User: My target is the small subunit of exodeoxyribonuclease 7 from Alphaproteobacteria: MSDQTEMEKEISQMSFEQALEALEEIVDSLESGNVALEQSIQIYQRGNLLRLHCEAKLKDAQSKIEKITGEGDGGAGDGGAGDGENPGTEPLDIG

My starting nanobody is: EVQLVESGGGLVQAGGSLRLSCVASGITFKYNPLAWYRQPPGNERDWVATIQGKVLNYADSVKGRFTVSRDNAKNTLYLQMNSLEPEDTATYYCWDYNSRIWGQGTLVTVSS

Computed backbone of the complex, before any changes:
Amino acid sequence: MSDQTEMEKEISQMSFEQALEALEEIVDSLESGNVALEQSIQIYQRGNLLRLHCEAKLKDAQSKIEKITGEGDGGAGDGGAGDGENPGTEPLDIG
Amino acid sequence: EVQLVESGGGLVQAGGSLRLSCVASGITFKYNPLAWYRQPPGNERDWVATIQGKVLNYADSVKGRFTVSRDNAKNTLYLQMNSLEPEDTATYYCWDYNSRIWGQGTLVTVSS
């Protein structure tokens, strides 16, 4: 499956928006019925790689948002960082 | 049988332009995801651009300078390359995603 590596090179360089647009086009192609069964299998595999890439981008964005909110006073990095309840001593927020 | 033949490569001065062509046979060109890849001398093959239906995607390094397009009536994929830089020097390949067929490549050399 060396061709999967080449697809990963392509997809890894896509932004979330690019990958989402490409994924939407795959759905349109499959719904149109203009794609033979063997090509549908190949296109479905590409769609799955695009979906995984979109998910990774969303998780990365979510992680960056959590880092920003967690960098308040405490810097604890645990999901329980307080933000507005304890303005002076947030690192002791027990969730 | 799927067959892809690239042409249009050559020597060009930095800042210049080239248009590559890839003629395909044996595929349903209209719906196939088709891509341009390039292999710089001594390096691995890297993705350049993809046309998938109406969707066009470009590597960041070529965005705004390269344009992929196709002419379904002629079964031809194009890559318009503008504002060429020495780092664009490579053998350029066209690739049919569904059949997993590569063309033979066309060499582009950008002189500084």

How does it sit?

Reply: With each chain numbered sequentially, the binder's CDR1 meets target N34 and R46, CDR2 lies along residues from E10 to I26, and CDR3 reaches D3, M7 and Q39. The framework covers target E6, K9, E10 and Q13. All structures and binding outcomes here are computed, not measured.

User: What happens to binding if the first round introduces R100→M into the binder?

Reply: R100, in CDR3, forms a salt bridge with target D3. Predicted binding stays put. Methionine still rests against D3, so the bridge seems dispensable here. The parent sequence, our best so far, changes only after a gain.

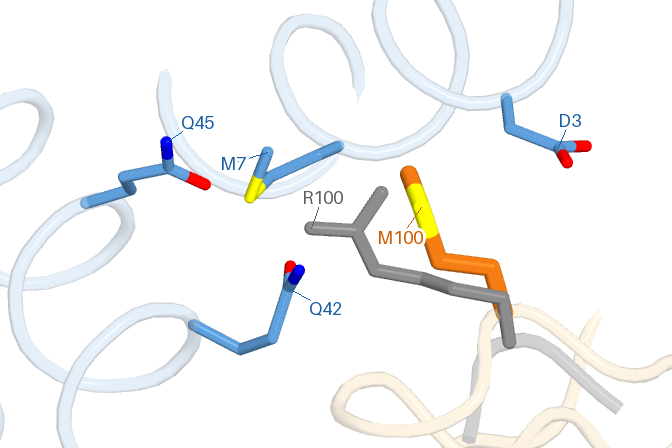
R100→M near target D3, M7, Q42 and Q45, with the old side chain gray, the new one orange and target residues blue. Dashes in these pictures mark polar contacts in a single prediction; the text follows the consensus of the predictions, so the two can differ.

User: Determine whether binding rises after F29→D with G53→R.

Reply: F29, in CDR1, has no stable contact, and G53, in CDR2, grazes target E25. Predicted binding rises, and both mutations are kept. D29 brushes target V35, Q39 and I43, while R53 skims E25, D28 and S29. Arginine may suit that acidic patch, but this round cannot apportion credit.

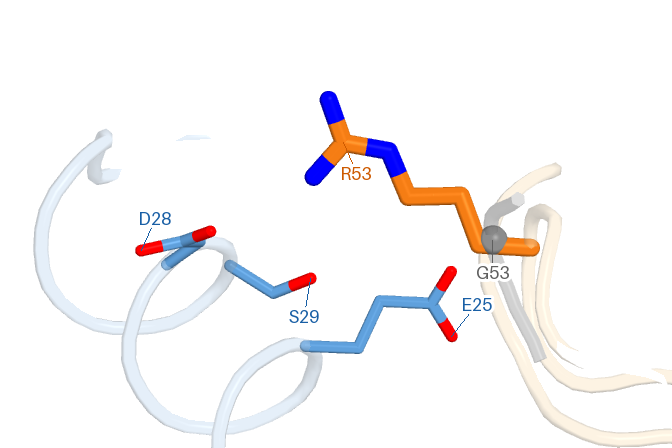
G53→R near target E25, D28 and S29.

User: Say we make Q52→H. Gain, loss or no real change?

Reply: Q52, in CDR2, touches target I26 and hydrogen-bonds to E25, R46 and the A22 backbone. A predicted gain, so H52 joins the parent sequence. It gives up those bonds but lies against E25 and I26, and binder R53 now bridges to E25. The ring may help seat the loop.

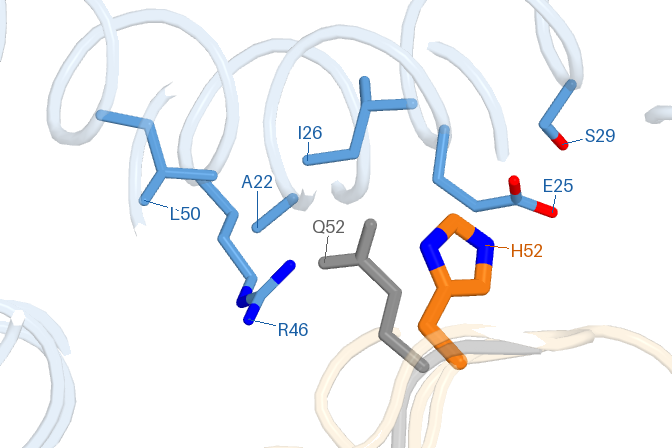
Q52→H among target A22, E25, I26 and R46.

User: Does R53→I tend to improve or spoil binding?

Reply: R53 makes that salt bridge with target E25. The mutation is predicted to spoil binding. Isoleucine still touches E25 but cannot pair with its charge, the likely cost.

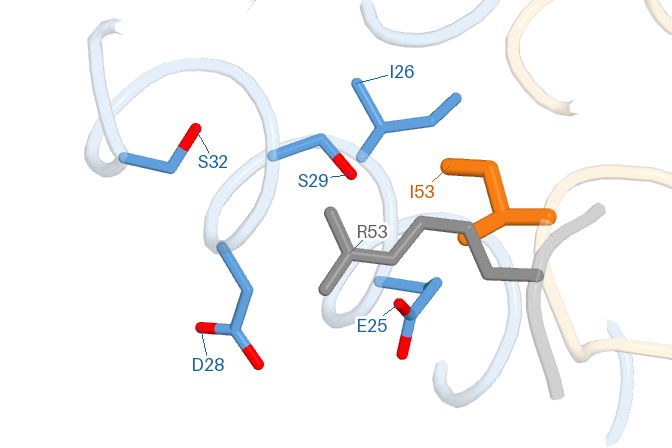
R53→I near target E25, I26 and D28.

User: What happens with R53→L?

Reply: The same bridge to target E25 is at stake. Modelled binding decreases. Leucine reaches E25, I26 and S29, yet broader packing apparently cannot replace the charge.

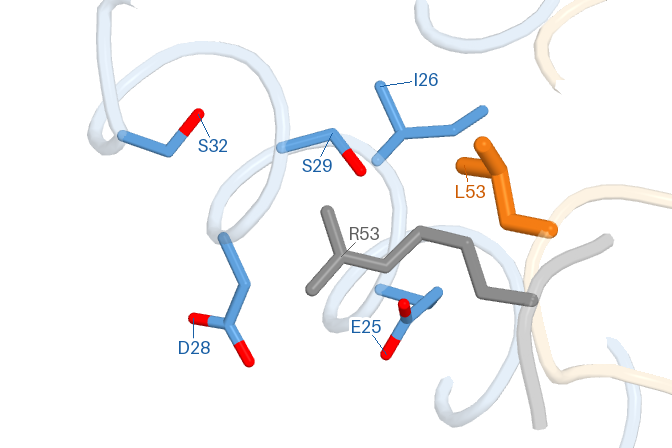
R53→L near target E25, I26 and S29.

User: Does binding rise after Y97→R?

Reply: Y97, in CDR3, nestles against target M7, E10 and R46, hydrogen-bonding to E10. Predicted binding falls sharply, and no reliable pose emerges. Losing the ring and placing a positive charge near R46 could both hurt.

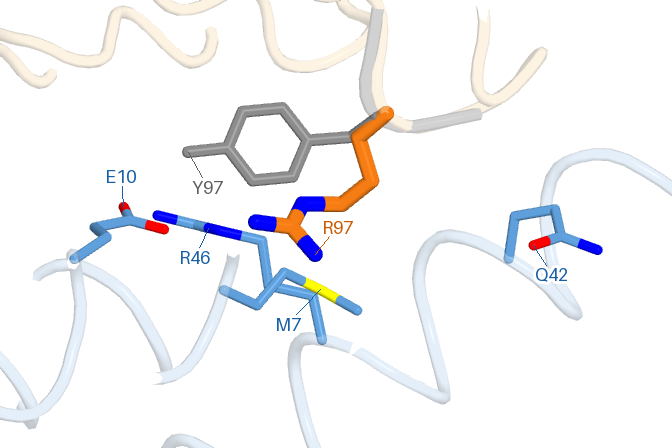
Y97→R overlaid on the earlier pose, with target M7, E10, Q42 and R46.

User: Say we combine H52→L and N57→E. Gain, loss or neither?

Reply: H52 touches target E25 and I26, and N57, also in CDR2, touches M14. A large predicted loss. The binder cannot be placed with confidence, so neither mutation can be singled out.

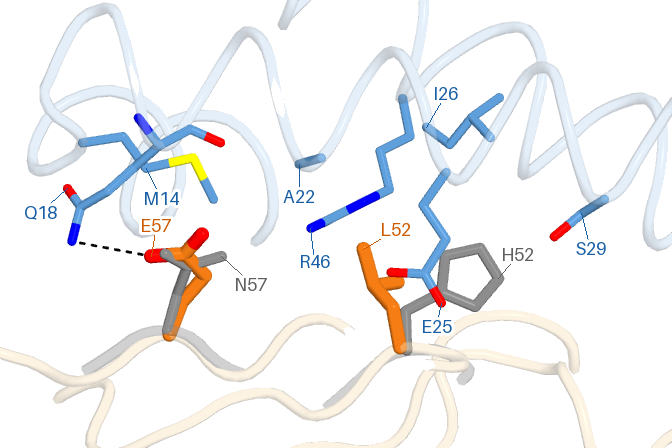
H52→L and N57→E with target M14, E25 and I26.

User: Would D29→W improve or spoil binding?

Reply: D29 only brushes target V35, Q39 and I43. The change is expected to spoil binding. Tryptophan finds no lasting partner, perhaps leaving a large hydrophobic ring exposed.

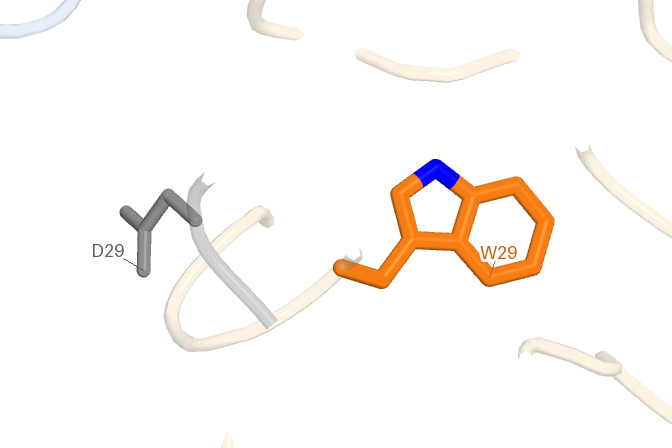
D29→W, with the old binder overlaid on the new pose.

User: What happens with H52→Y plus Y97→F?

Reply: H52 lies on target E25 and I26, while Y97 meets M7, R46 and E10. Computed binding decreases greatly. Y52 adds target I43 and a hydrogen bond to S29, while F97 trades E10 for Q42 and I43. The lost hydroxyl bond to E10 may matter, but so may the bulk at 52.

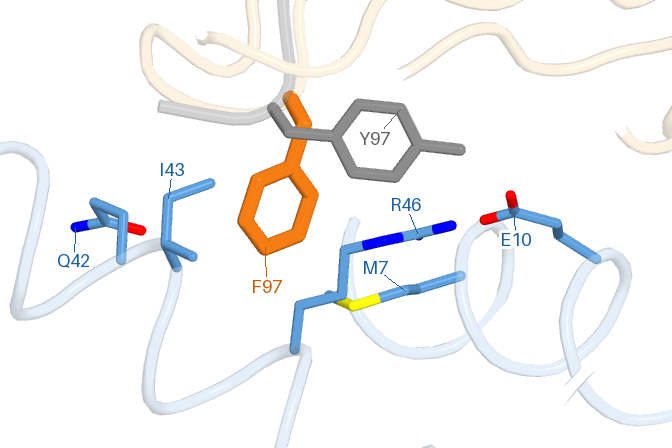
Y97→F among target M7, E10, Q42, I43 and R46.

User: Determine whether binding rises after N98→A.

Reply: N98, in CDR3, rests against target Q42 and I43. Predicted binding rises, and A98 enters the parent sequence. Alanine meets Q39 and I43, while binder Y31 gains hydrogen bonds to target S29 and N34. A small nonpolar side chain may fit better beside I43 and let CDR1 settle.

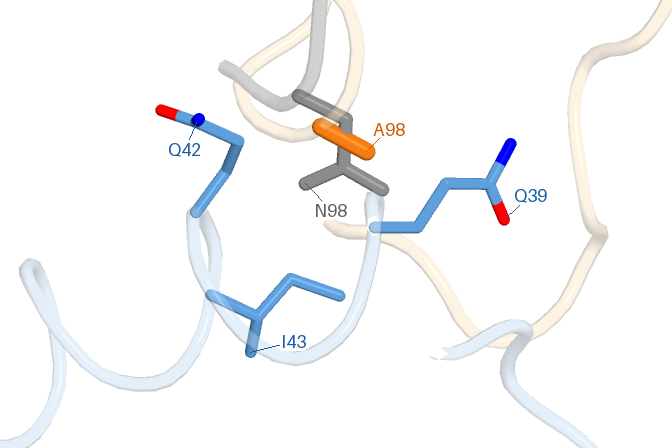
N98→A beside target Q39, Q42 and I43.

User: Suppose we introduce P33→R. Gain, loss or no change?

Reply: P33, in CDR1, sits against target I43. A heavy predicted loss, with no trustworthy pose. A long, charged side chain probably fits poorly there, and proline may also shape the loop.

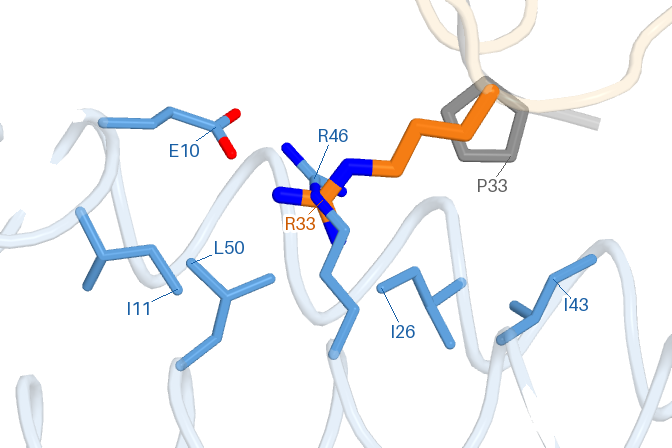
P33→R overlaid on the earlier pose, with target I26, I43 and R46.

User: Does N32→I help or harm binding?

Reply: N32, in CDR1, hydrogen-bonds to target Q39 and touches I43. In the prediction, it does neither. Isoleucine leans on Q39, possibly offsetting the lost bond.

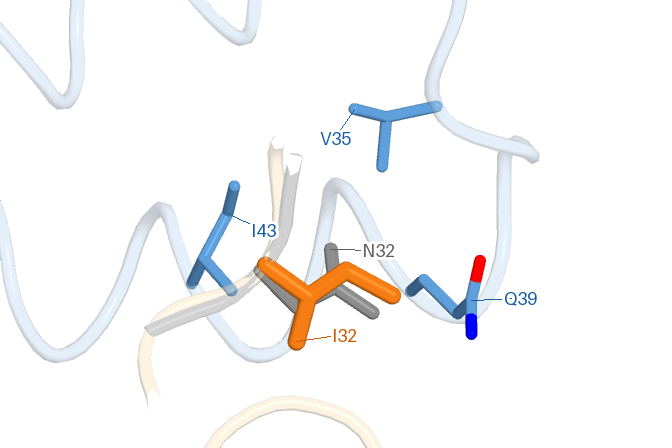
N32→I near target V35, Q39 and I43.

User: What happens with Y31→F?

Reply: Y31, in CDR1, contacts target S29, S32 and N34, hydrogen-bonding to S29 and N34. Predicted binding holds steady. Phenylalanine keeps only the packing against N34, suggesting those bonds add little.

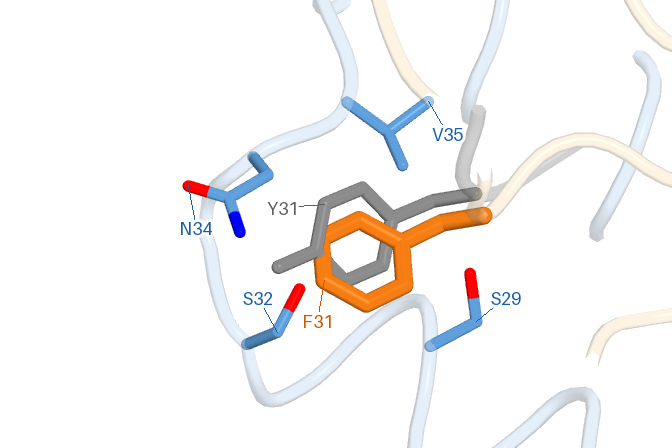
Y31→F near target S29, S32 and N34.

User: Does binding rise after R53→G?

Reply: R53 still pairs with target E25. Modelled binding falls. Glycine hardly reaches E25, and this lone reversion supports a contribution from arginine's charge.

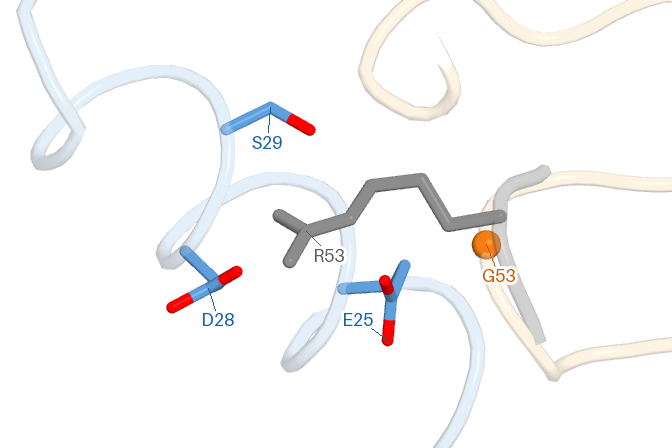
R53→G near target E25, D28 and S29.

User: Say we make K30→E. Gain, loss or neither?

Reply: K30, in CDR1, has no persistent target contact. No real change is predicted. Glutamate has none either, which probably explains why reversing the charge is tolerated.

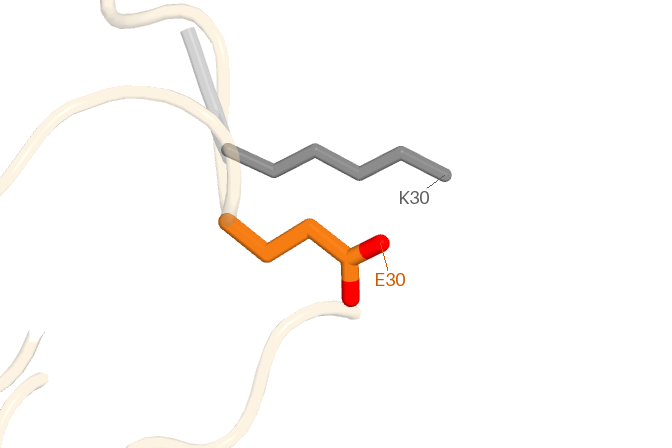
K30→E on the binder.

User: Would V55→L with N57→D improve or spoil binding?

Reply: In CDR2, V55 rests on target E21, A22 and E25, and N57 on M14. The pair is predicted to spoil binding badly, leaving the pose uncertain. Crowding at 55 or added negative charge near an acidic surface could be responsible.

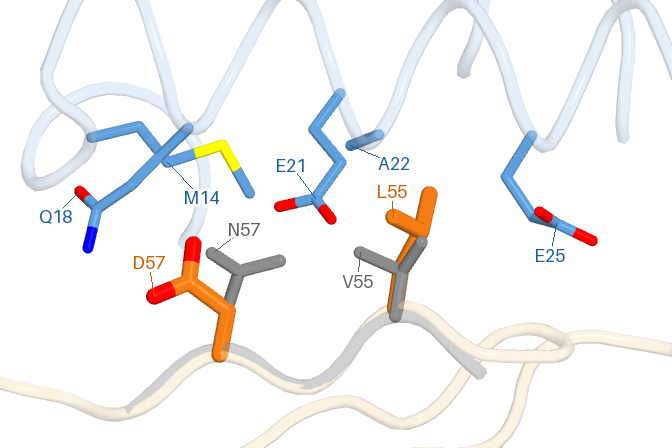
V55→L and N57→D overlaid on the earlier pose, with target M14, E21, A22 and E25.

User: What happens with R100→D?

Reply: In this parent sequence, R100 bridges to target D3 and hydrogen-bonds to Q42 and Q45. Predicted binding drops steeply. Aspartate loses those bonds and sits close to D3, while binder Y31 loses its own hydrogen bonds. Since methionine was tolerated earlier, repulsion is a likely cause.

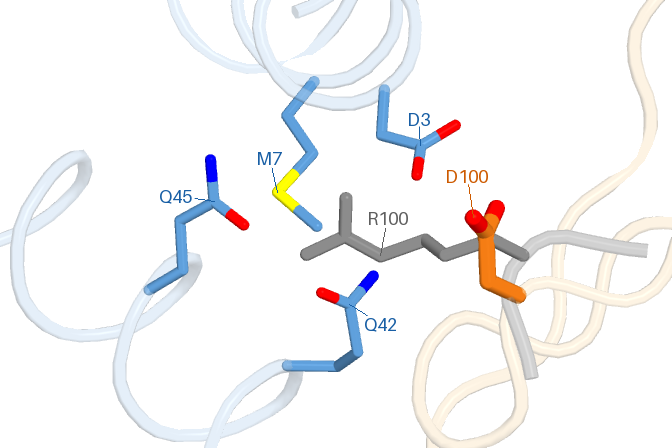
R100→D near target D3, Q42 and Q45.

User: Determine whether binding rises after D29→F.

Reply: D29 now skims target N34 and V35. Computed binding falls. Like tryptophan, phenylalanine finds no stable contact, suggesting this edge is a poor place for an aromatic ring.

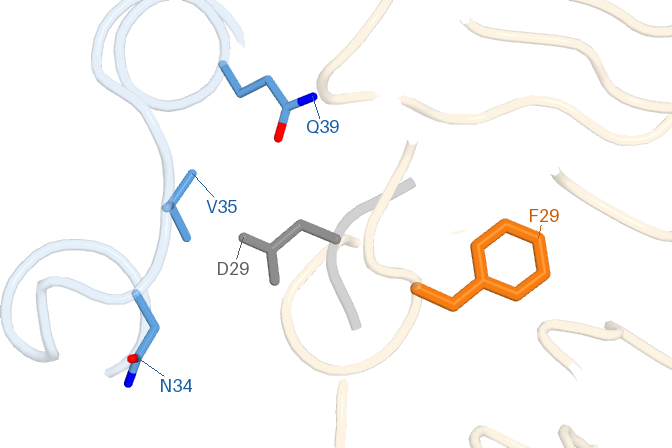
D29→F near target N34, V35 and Q39.

User: Say we use D29→N. Gain, loss or no real change?

Reply: D29 has the same glancing contact with target N34 and V35. No real change is expected. Asparagine grazes N34, so small size and polarity seem to matter more than charge.

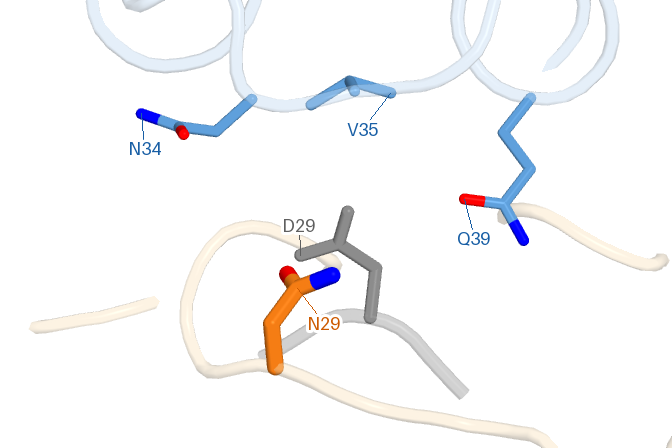
D29→N near target N34, V35 and Q39.

User: Which design comes out best, and what does this target want?

Reply: The best design is: EVQLVESGGGLVQAGGSLRLSCVASGITDKYNPLAWYRQPPGNERDWVATIHRKVLNYADSVKGRFTVSRDNAKNTLYLQMNSLEPEDTATYYCWDYASRIWGQGTLVTVSS

It carries F29→D, Q52→H, G53→R and N98→A. Its interface is modelled with confidence, and its predicted binding is far better than the starting design's.

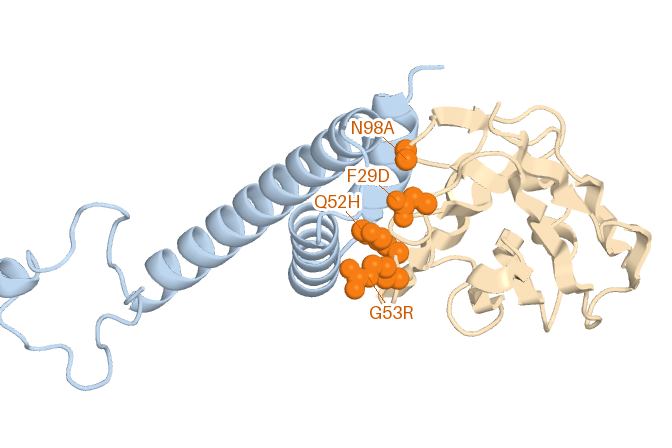
The final complex, with the target pale blue, the binder pale orange and side chains that differ from the start as orange spheres.

The predictions favor a binder with arginine at 53 facing target E25, histidine at 52 against E25 and I26, a small alanine at 98 beside Q39 and I43, and a small polar residue at 29. They also favor keeping binder P33 against target I43, Y97 against M7, E10 and R46, and R100 near D3. Binder V55 and N57 are best retained, though they change only in paired mutations. Framework residues such as Y37 and W47 also line the interface but are untested, while positions 30 to 32 each tolerate the one substitution tried.

The predictions argue against aromatic rings at 29, uncharged residues at 53, arginine at 33 or 97, and a negative charge at 100.